The target was a DUF3575 domain-containing protein: MKKPTLMICLLLYCTAFSQQNNQLEKSIFNIQAGFVGAWINNELRLANKLALRTEVGIEPAWSVGNGSIWHPNIRIEPRFYYNLNKRAEKGLKTSNNSGNFFGIAFNYRPETVLFSNNENLKGIESFSIVPKWAIRRSFSKNFNYEAGAGLGFRHETDYGNYAESDLHLRIGYTF

Starting antibody Fv, numbered sequentially along each chain: VH: QVQLVQSGAEVKKPGASVKVSCETSGYTSDPLQSSWVRQAPGHGLEWMGWINYEFGETNYAQKLQGRVTMTTDTSTSTAYMELRSLRSDDTAVYYCARRVSHIYYTEYWGQGTLVTVSS VL: DIQMTQSPSSVSASVGDRVTITCRASQGISKYLAWFQHKPGKAPKLLIYATDTLESGVPSRFSGSGSGTDFTLTISSLQPEDFATYYCQQYRSSPRTFGQGTRLEIK

Computed backbone of the complex, before any changes:
């Protein structure tokens, strides 16, 4: 048969494969406000469905009956976006890394206290590993929200190990 | 206001065991961690170990490993320290200390418990 | 185990004097160093943790400094109630260890 017919079939195959192979953004920068914190971050594509979120933020912590503090958090979080192709097949947005993901948050919290409403409240250095499931969605050109939950472990320097839960609720601006 | 009340003084013979209690009062939440420190007459402070309430994780001074057991009772907010195979050099004042918050590095201390080991 | 060495073993000073006590760790402990005040017949009292953070209710005349292996407790203007034995403690790794103590005596 004619060479043009074969080339058309190969082009159609490549186009169809390309549609099924949706990619994360190469790099995105966000400023996000969470239900309990504020963050500046970058999310870098490592592979078609794998991104690395690197972020610096401030988080509140409470002692019931004693008040609250705000302290820094440095987080590195690989994210696996598992449903980009399925979202694209359904005509749903996938740009700006809009999808569902599994992540593992690696947190470092120095003992630094940025703000406190009770001078008796003090920070404790910790490291944590928190597996999580979450969604990321876009609701305009530059705005996003993220929602999810995780459960993991926190090591407090010389105070031992504790469970850590993460209620991940954020709204943000992408540059 | 948080207060830690320890059990009373005890006199023991060599080879016996002692179990010192430390009850938290004036605070309604469970402590995060209890630590134990002792001071023998004429000596400085010696850290014995801690117990973490959440997972029951313990960490004992190597010198005391195998002779000490720390436990907790969350229903009564009480920590226990048991020292076995007592020797005369275990004569000391035993203190408990507690941390009650992840962001609150204040240790509340008990009044001390004198344990005397003599024949 | 990380050994903590305090200097001096004792010091005699007058009210109003500046007193400096040093503490050296046998290996690096970053900033995980606490200072305790201990008076006879009473429980030890935490003064400073994380090298330089004052515990609540501790007078500002107390200060701490240092990092790594060398640490200092300073009392800028000695008061009569400051007569006590002072201990440093590392809490970087288990076992936590205390220095041998420094007795502060009022002339």

All structures and effects were computed predictions, and nothing was measured in a laboratory.

## Variant 1: CDR-L2

Light-chain T53V/E55Q left predicted affinity essentially unchanged. Position 53 made no lasting contact as threonine or valine, while Q55 gained a hydrogen bond to the backbone of target L121. The pose shifted, and heavy-chain H102 lost its hydrogen bond to target E156. Gains and losses may have cancelled, and the starting Fv remained the working design.

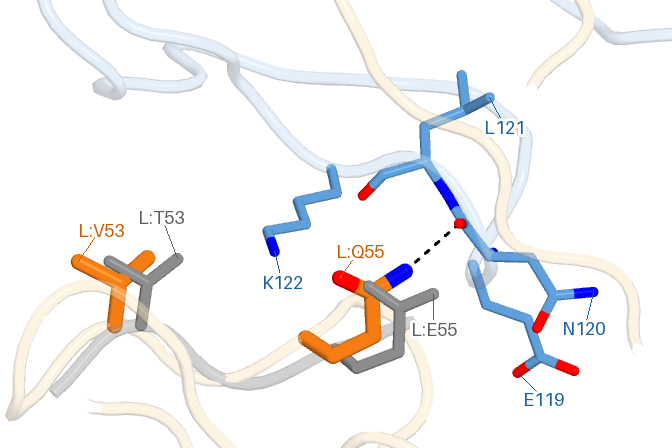
Light-chain T53V/E55Q near target E119 to K122, with the old binder laid onto the new pose, old side chains gray, new ones orange and target residues blue. Here and below, any dashes link polar atoms that lie close in one sampled model; some don't hold up in repeat predictions, and the text doesn't count them.

## Variant 2: Heavy-chain 55

With heavy-chain F55L, predicted affinity rose. Phenylalanine had rested on target F153, N161, Y162 and A163, whereas leucine touched only N161 and Y162. Elsewhere, heavy-chain Y105 met target K122, and light-chain R96 met target Y159. The smaller hydrophobic side chain may have let other loops settle closer. This became the working design.

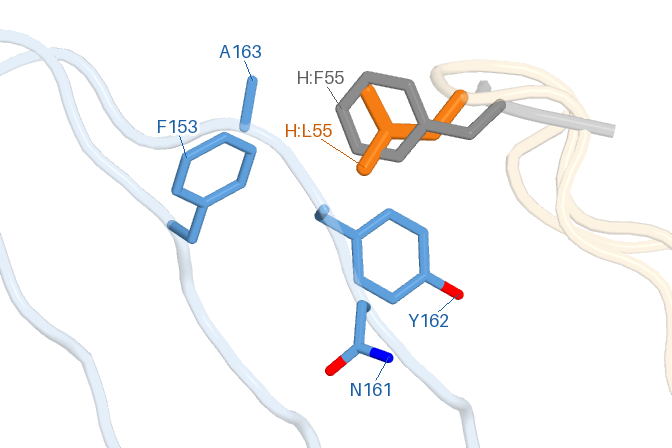
Heavy-chain F55L beside target F153, N161, Y162 and A163.

## Variant 3: Both chains

Heavy-chain L55Y/R99S with light-chain K31P had a strongly negative predicted effect. The replacements removed the charges that had paired R99 with target E156 and K31 with target E111, and returned a ring to position 55. The variant could not be placed reliably on the target, so its contacts were unknown.

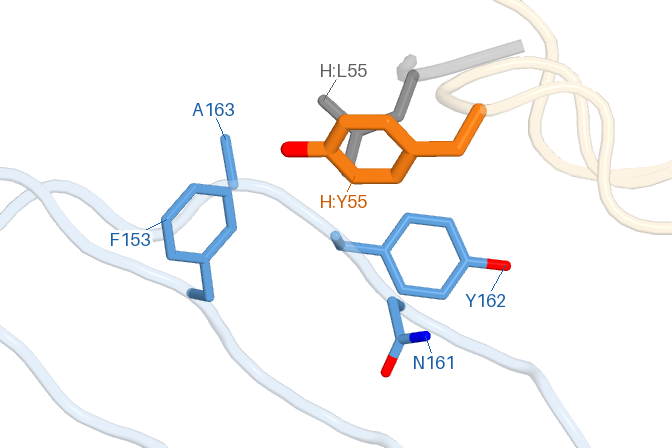
Heavy-chain L55Y with target F153 and N161 to A163.

## Variant 4: Heavy-chain 99

After heavy-chain R99F, predicted affinity fell. Arginine had formed a salt bridge with target E156 and a hydrogen bond with target Y162. Phenylalanine could supply neither and found no stable contact of its own, suggesting that this site needed charge and hydrogen-bond donors more than bulk.

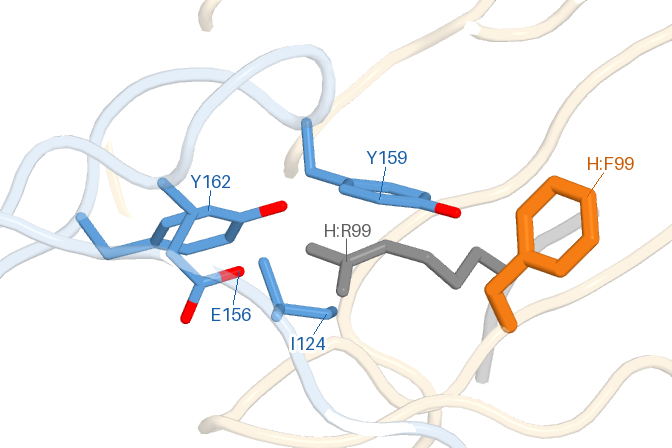
Heavy-chain R99F among target I124, E156, Y159 and Y162.

## Variant 5: Heavy-chain 33 and 99

The predicted effect of heavy-chain Q33W/R99Q was negative. Tryptophan lay against target Y159, replacing a hydrogen bond from Q33 to that residue's backbone. Q99, polar but neutral, kept none of arginine's contacts, and the pose moved. The lost salt bridge was again a plausible cause, although the replacements were not tested separately.

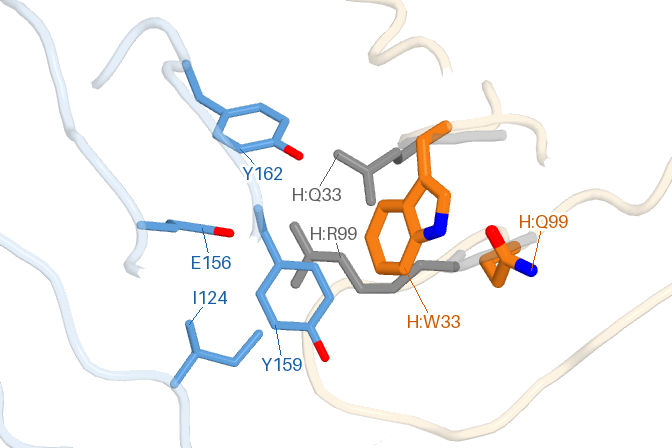
Heavy-chain Q33W/R99Q near target E156, Y159 and Y162.

## Variant 6: CDR-H3 and framework

Combining heavy-chain S101Y/Y105S with light-chain Y49H made predicted affinity fall. Y101 leaned on target S63, and H49 preserved the contact with target K122. S105 bonded backbone to backbone with K122 and touched target I124, but gave up the ring's contact with target Y159. Light-chain R96 also left Y159, so uncovering that tyrosine may have outweighed the gains.

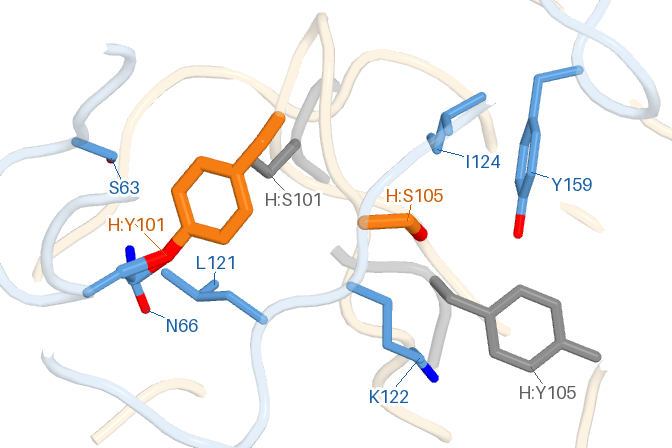
Heavy-chain S101Y/Y105S with target S63, K122, I124 and Y159.

## Variant 7: Light-chain 56

Light-chain S56K had a negative predicted effect. Serine had only grazed target N120, and lysine found no lasting partner. Light-chain R96 lost its contact with target Y159, but the local contacts offered little explanation.

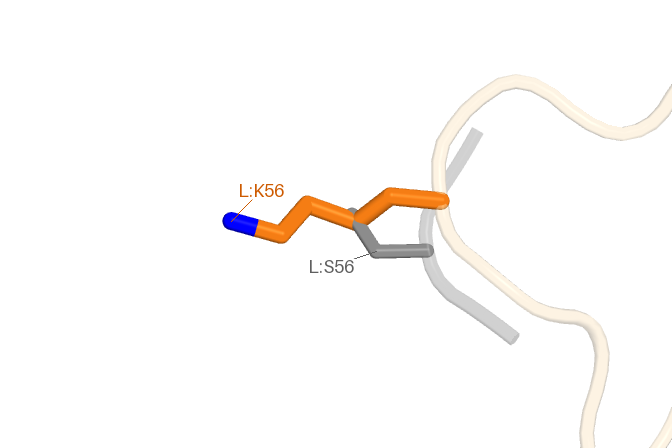
Light-chain S56K, with the old binder laid onto the new pose and no target residue near enough to draw.

## Variant 8: Light-chain 53 and 91

On introducing light-chain T53N/Y91R, predicted affinity rose. N53 made no persistent contact, and R91 only brushed target D158 and Y159. Farther away, heavy-chain N52 and Y105 gained hydrogen bonds to the backbones of target N161 and G123, respectively. A positive charge near the acidic D158 may have helped, but neither replacement could be credited alone. Both entered the working design.

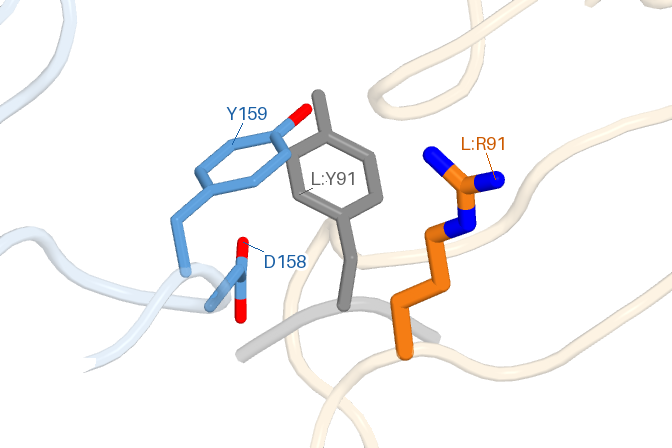
Light-chain Y91R beside target D158 and Y159.

## Variant 9: CDR-L1 and CDR-L2

For light-chain Y32F/L54F/S56L, the predicted effect was negative. Without its hydroxyl, residue 32 still touched target T157 but no longer D158. Position 54 stayed out of contact. S56, which in this working design hydrogen-bonded to target N120, gave way to a leucine with no partner. Stripping hydroxyls from beside polar target residues may have been the cost.

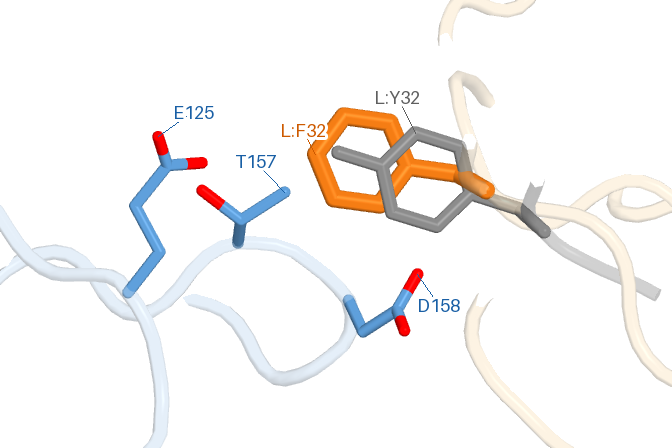
Light-chain Y32F near target E125, T157 and D158.

## Variant 10: Light-chain 49

With light-chain Y49M, predicted affinity held about level. The framework tyrosine had lain against target K122, whereas methionine only skimmed target Y159. The ring's contact therefore appeared dispensable, though the working design stayed as it was.

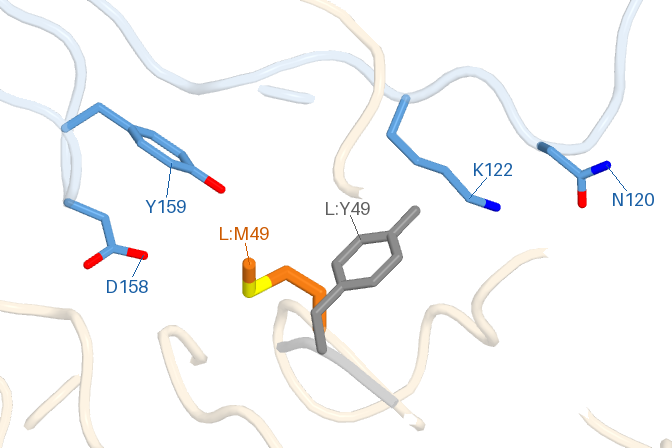
Light-chain Y49M with target N120, K122, D158 and Y159.

## Variant 11: A leucine isomer

Heavy-chain L55I caused predicted affinity to fall. In the working design, leucine now reached target F153, N161 and Y162, while isoleucine reached only N161. Since the isomers share size and hydrophobicity, shape was the likely reason: branching next to the backbone may have kept isoleucine from the target's aromatic rings.

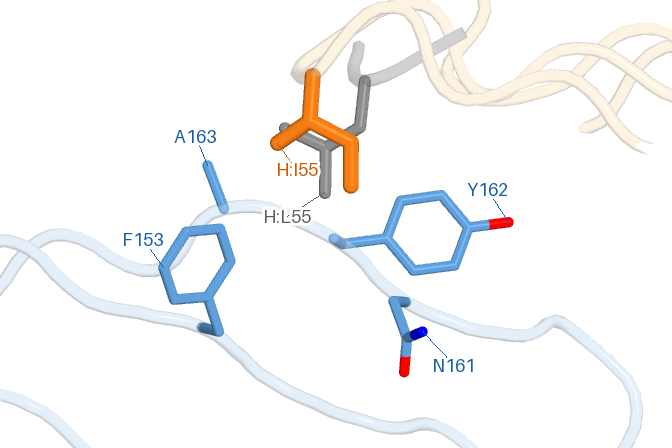
Heavy-chain L55I beside target F153, N161, Y162 and A163.

## Variant 12: CDR-H2 and the light chain

When heavy-chain E54F was joined by light-chain K31N/Y49M, predicted affinity fell steeply. E54 had hydrogen-bonded to the backbone of target A163, and K31 had paired with target E111. No trustworthy pose emerged to show what replaced these interactions. Because Y49M alone had been neutral, suspicion rested on the other replacements or on the combination.

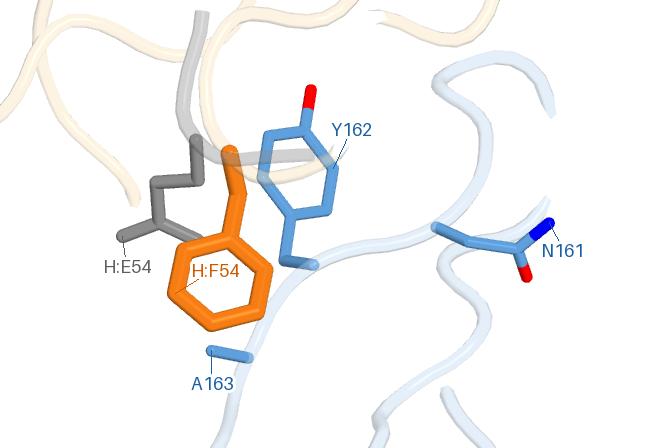
Heavy-chain E54F near target N161 to A163, with the variant laid onto the earlier design's pose.

## Variant 13: CDR-H3 and the light chain

Heavy-chain I103L with light-chain K31S/Y49M had a strongly positive predicted effect. I103 had sat among target A61, W62, S63, I69 and L121, its backbone bonded to that of K122. Leucine kept A61 but moved against target R109 and R154, making backbone hydrogen bonds to I124 and E156. Heavy-chain Y104 occupied much of the vacated patch. CDR-H1 also engaged, with heavy-chain Y27 on target V64 and G65, and heavy-chain T28 hydrogen-bonded to target N66.

Light-chain S31 gave up the salt bridge to target E111, M49 made only glancing contact, and heavy-chain H102 let go of target E156. The broader fit apparently outweighed these losses, though no single replacement could be assigned the gain. All three were carried into the working design.

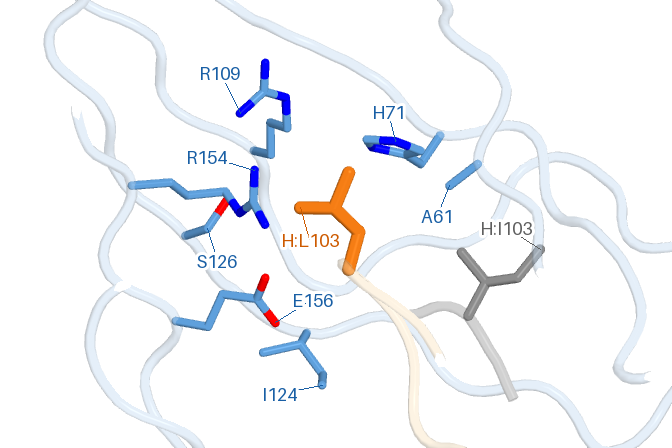
Heavy-chain I103L among target A61, R109, I124, R154 and E156, with the old binder laid onto the new pose.

## Variant 14: Heavy-chain 29 and 99

With heavy-chain S29L/R99W, predicted affinity fell sharply. S29 had hydrogen-bonded to target S63 and the backbone of V64, whereas leucine merely rested on V64. Tryptophan kept arginine's contact with target Y159 but lost the bonds to E156 and Y162. At both sites, hydrophobic bulk seemed a poor substitute for directed polar interactions.

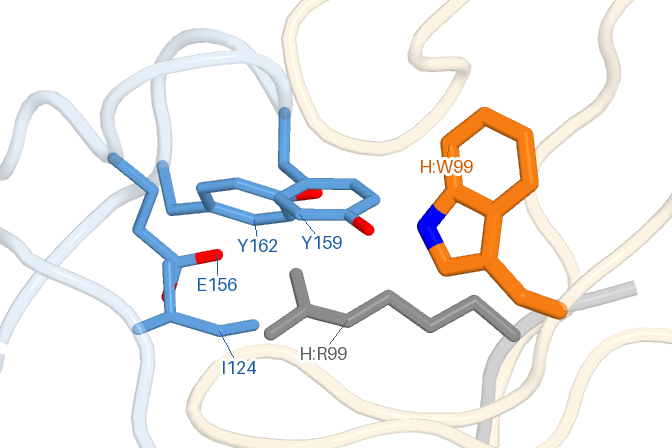
Heavy-chain R99W with target I124, E156, Y159 and Y162.

## Variant 15: Light-chain 96

The predicted effect of light-chain R96Y was negative. Arginine had lain along target Y159 and donated a hydrogen bond to the backbone of D158. Tyrosine scarcely reached this stretch, probably because its rigid ring could not follow the path of the long, flexible arginine.

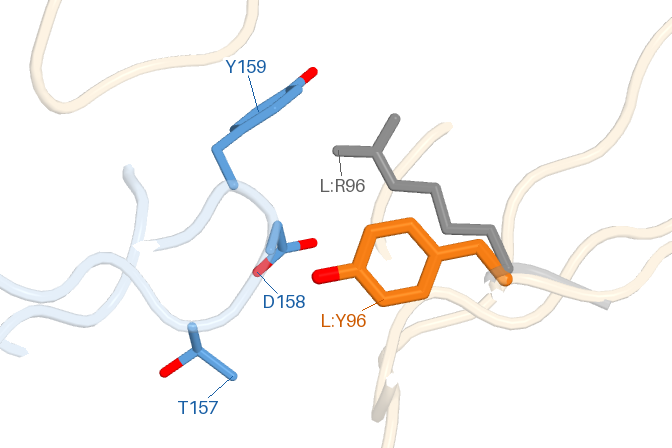
Light-chain R96Y beside target T157, D158 and Y159.

## Variant 16: CDR-H1 and CDR-H2

Heavy-chain Y27I/S29D/L55E brought a large fall in predicted affinity. Y27 and S29 had held target S63 to G65, and L55 had covered the patch around target F153 and Y162. A carboxylate against those rings would probably have been costly to desolvate, but the pose was too uncertain to establish a cause.

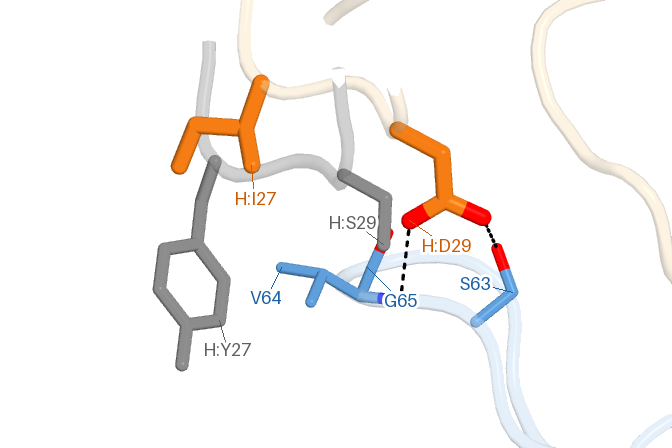
Heavy-chain Y27I/S29D near target S63, V64 and G65.

## Variant 17: Light-chain 32, 49 and 56

Light-chain Y32W/M49E/S56P had a strongly negative predicted effect. Y32 had hydrogen-bonded to target E125 and touched T157, while tryptophan lay against target E111 instead. E49 met target K122 without forming a salt bridge, and P56 remained peripheral. Heavy-chain T28 and S29 lost hydrogen bonds to target N66 and S63, suggesting that the disturbance spread across the interface.

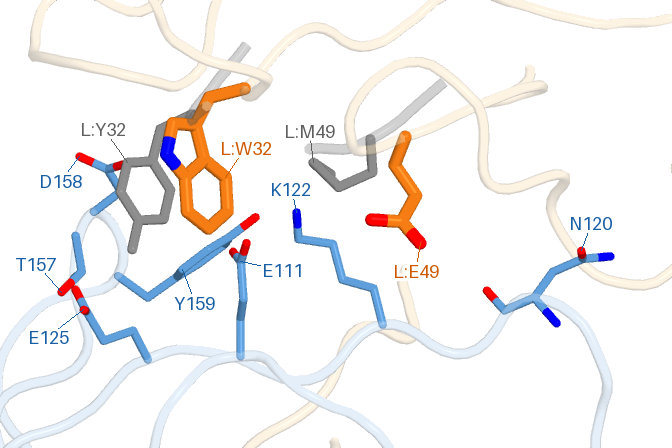
Light-chain Y32W/M49E with target E111, K122, E125 and T157.

## The final design

Variant 13 was the best overall, with predicted affinity far above that of the starting Fv. It carried heavy-chain F55L/I103L and light-chain K31S/Y49M/T53N/Y91R.

Its sequence was: VH: QVQLVQSGAEVKKPGASVKVSCETSGYTSDPLQSSWVRQAPGHGLEWMGWINYELGETNYAQKLQGRVTMTTDTSTSTAYMELRSLRSDDTAVYYCARRVSHLYYTEYWGQGTLVTVSS VL: DIQMTQSPSSVSASVGDRVTITCRASQGISSYLAWFQHKPGKAPKLLIMATDNLESGVPSRFSGSGSGTDFTLTISSLQPEDFATYYCQQRRSSPRTFGQGTRLEIK

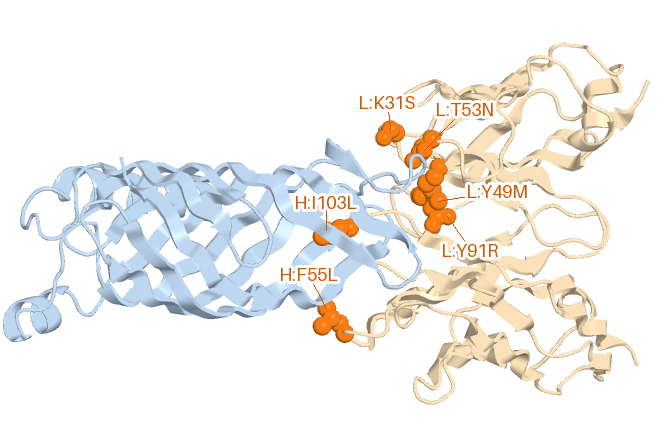
The whole final complex, with the target pale blue, the binder pale orange and side chains that differ from the start as orange spheres.

The predictions favored a binder that met target E156 to Y162 with positive charge and hydrogen-bond donors. Single replacements supported arginine at heavy-chain 99, facing target E156, and at light-chain 96, beside target D158 and Y159. Against target F153 and Y162, they favored leucine at heavy-chain 55 over phenylalanine or isoleucine.

Other preferences rested on modelled contacts and combined replacements. In the heavy chain, L103, Y104 and Y105 supplied hydrophobic packing with hydrogen bonds, while aromatic Y27 and small, polar T28 and S29 held target S63 to N66. Light-chain Y32 offered a hydrogen bond to target E125, and light-chain R91 lay against target D158.

The predictions disfavored trading the key arginines for aromatic rings, and disfavored combinations that replaced well-placed polar side chains with hydrophobic bulk. The salt bridge to target E111 appeared expendable, but every variant that gave up the one to target E156 lost predicted affinity.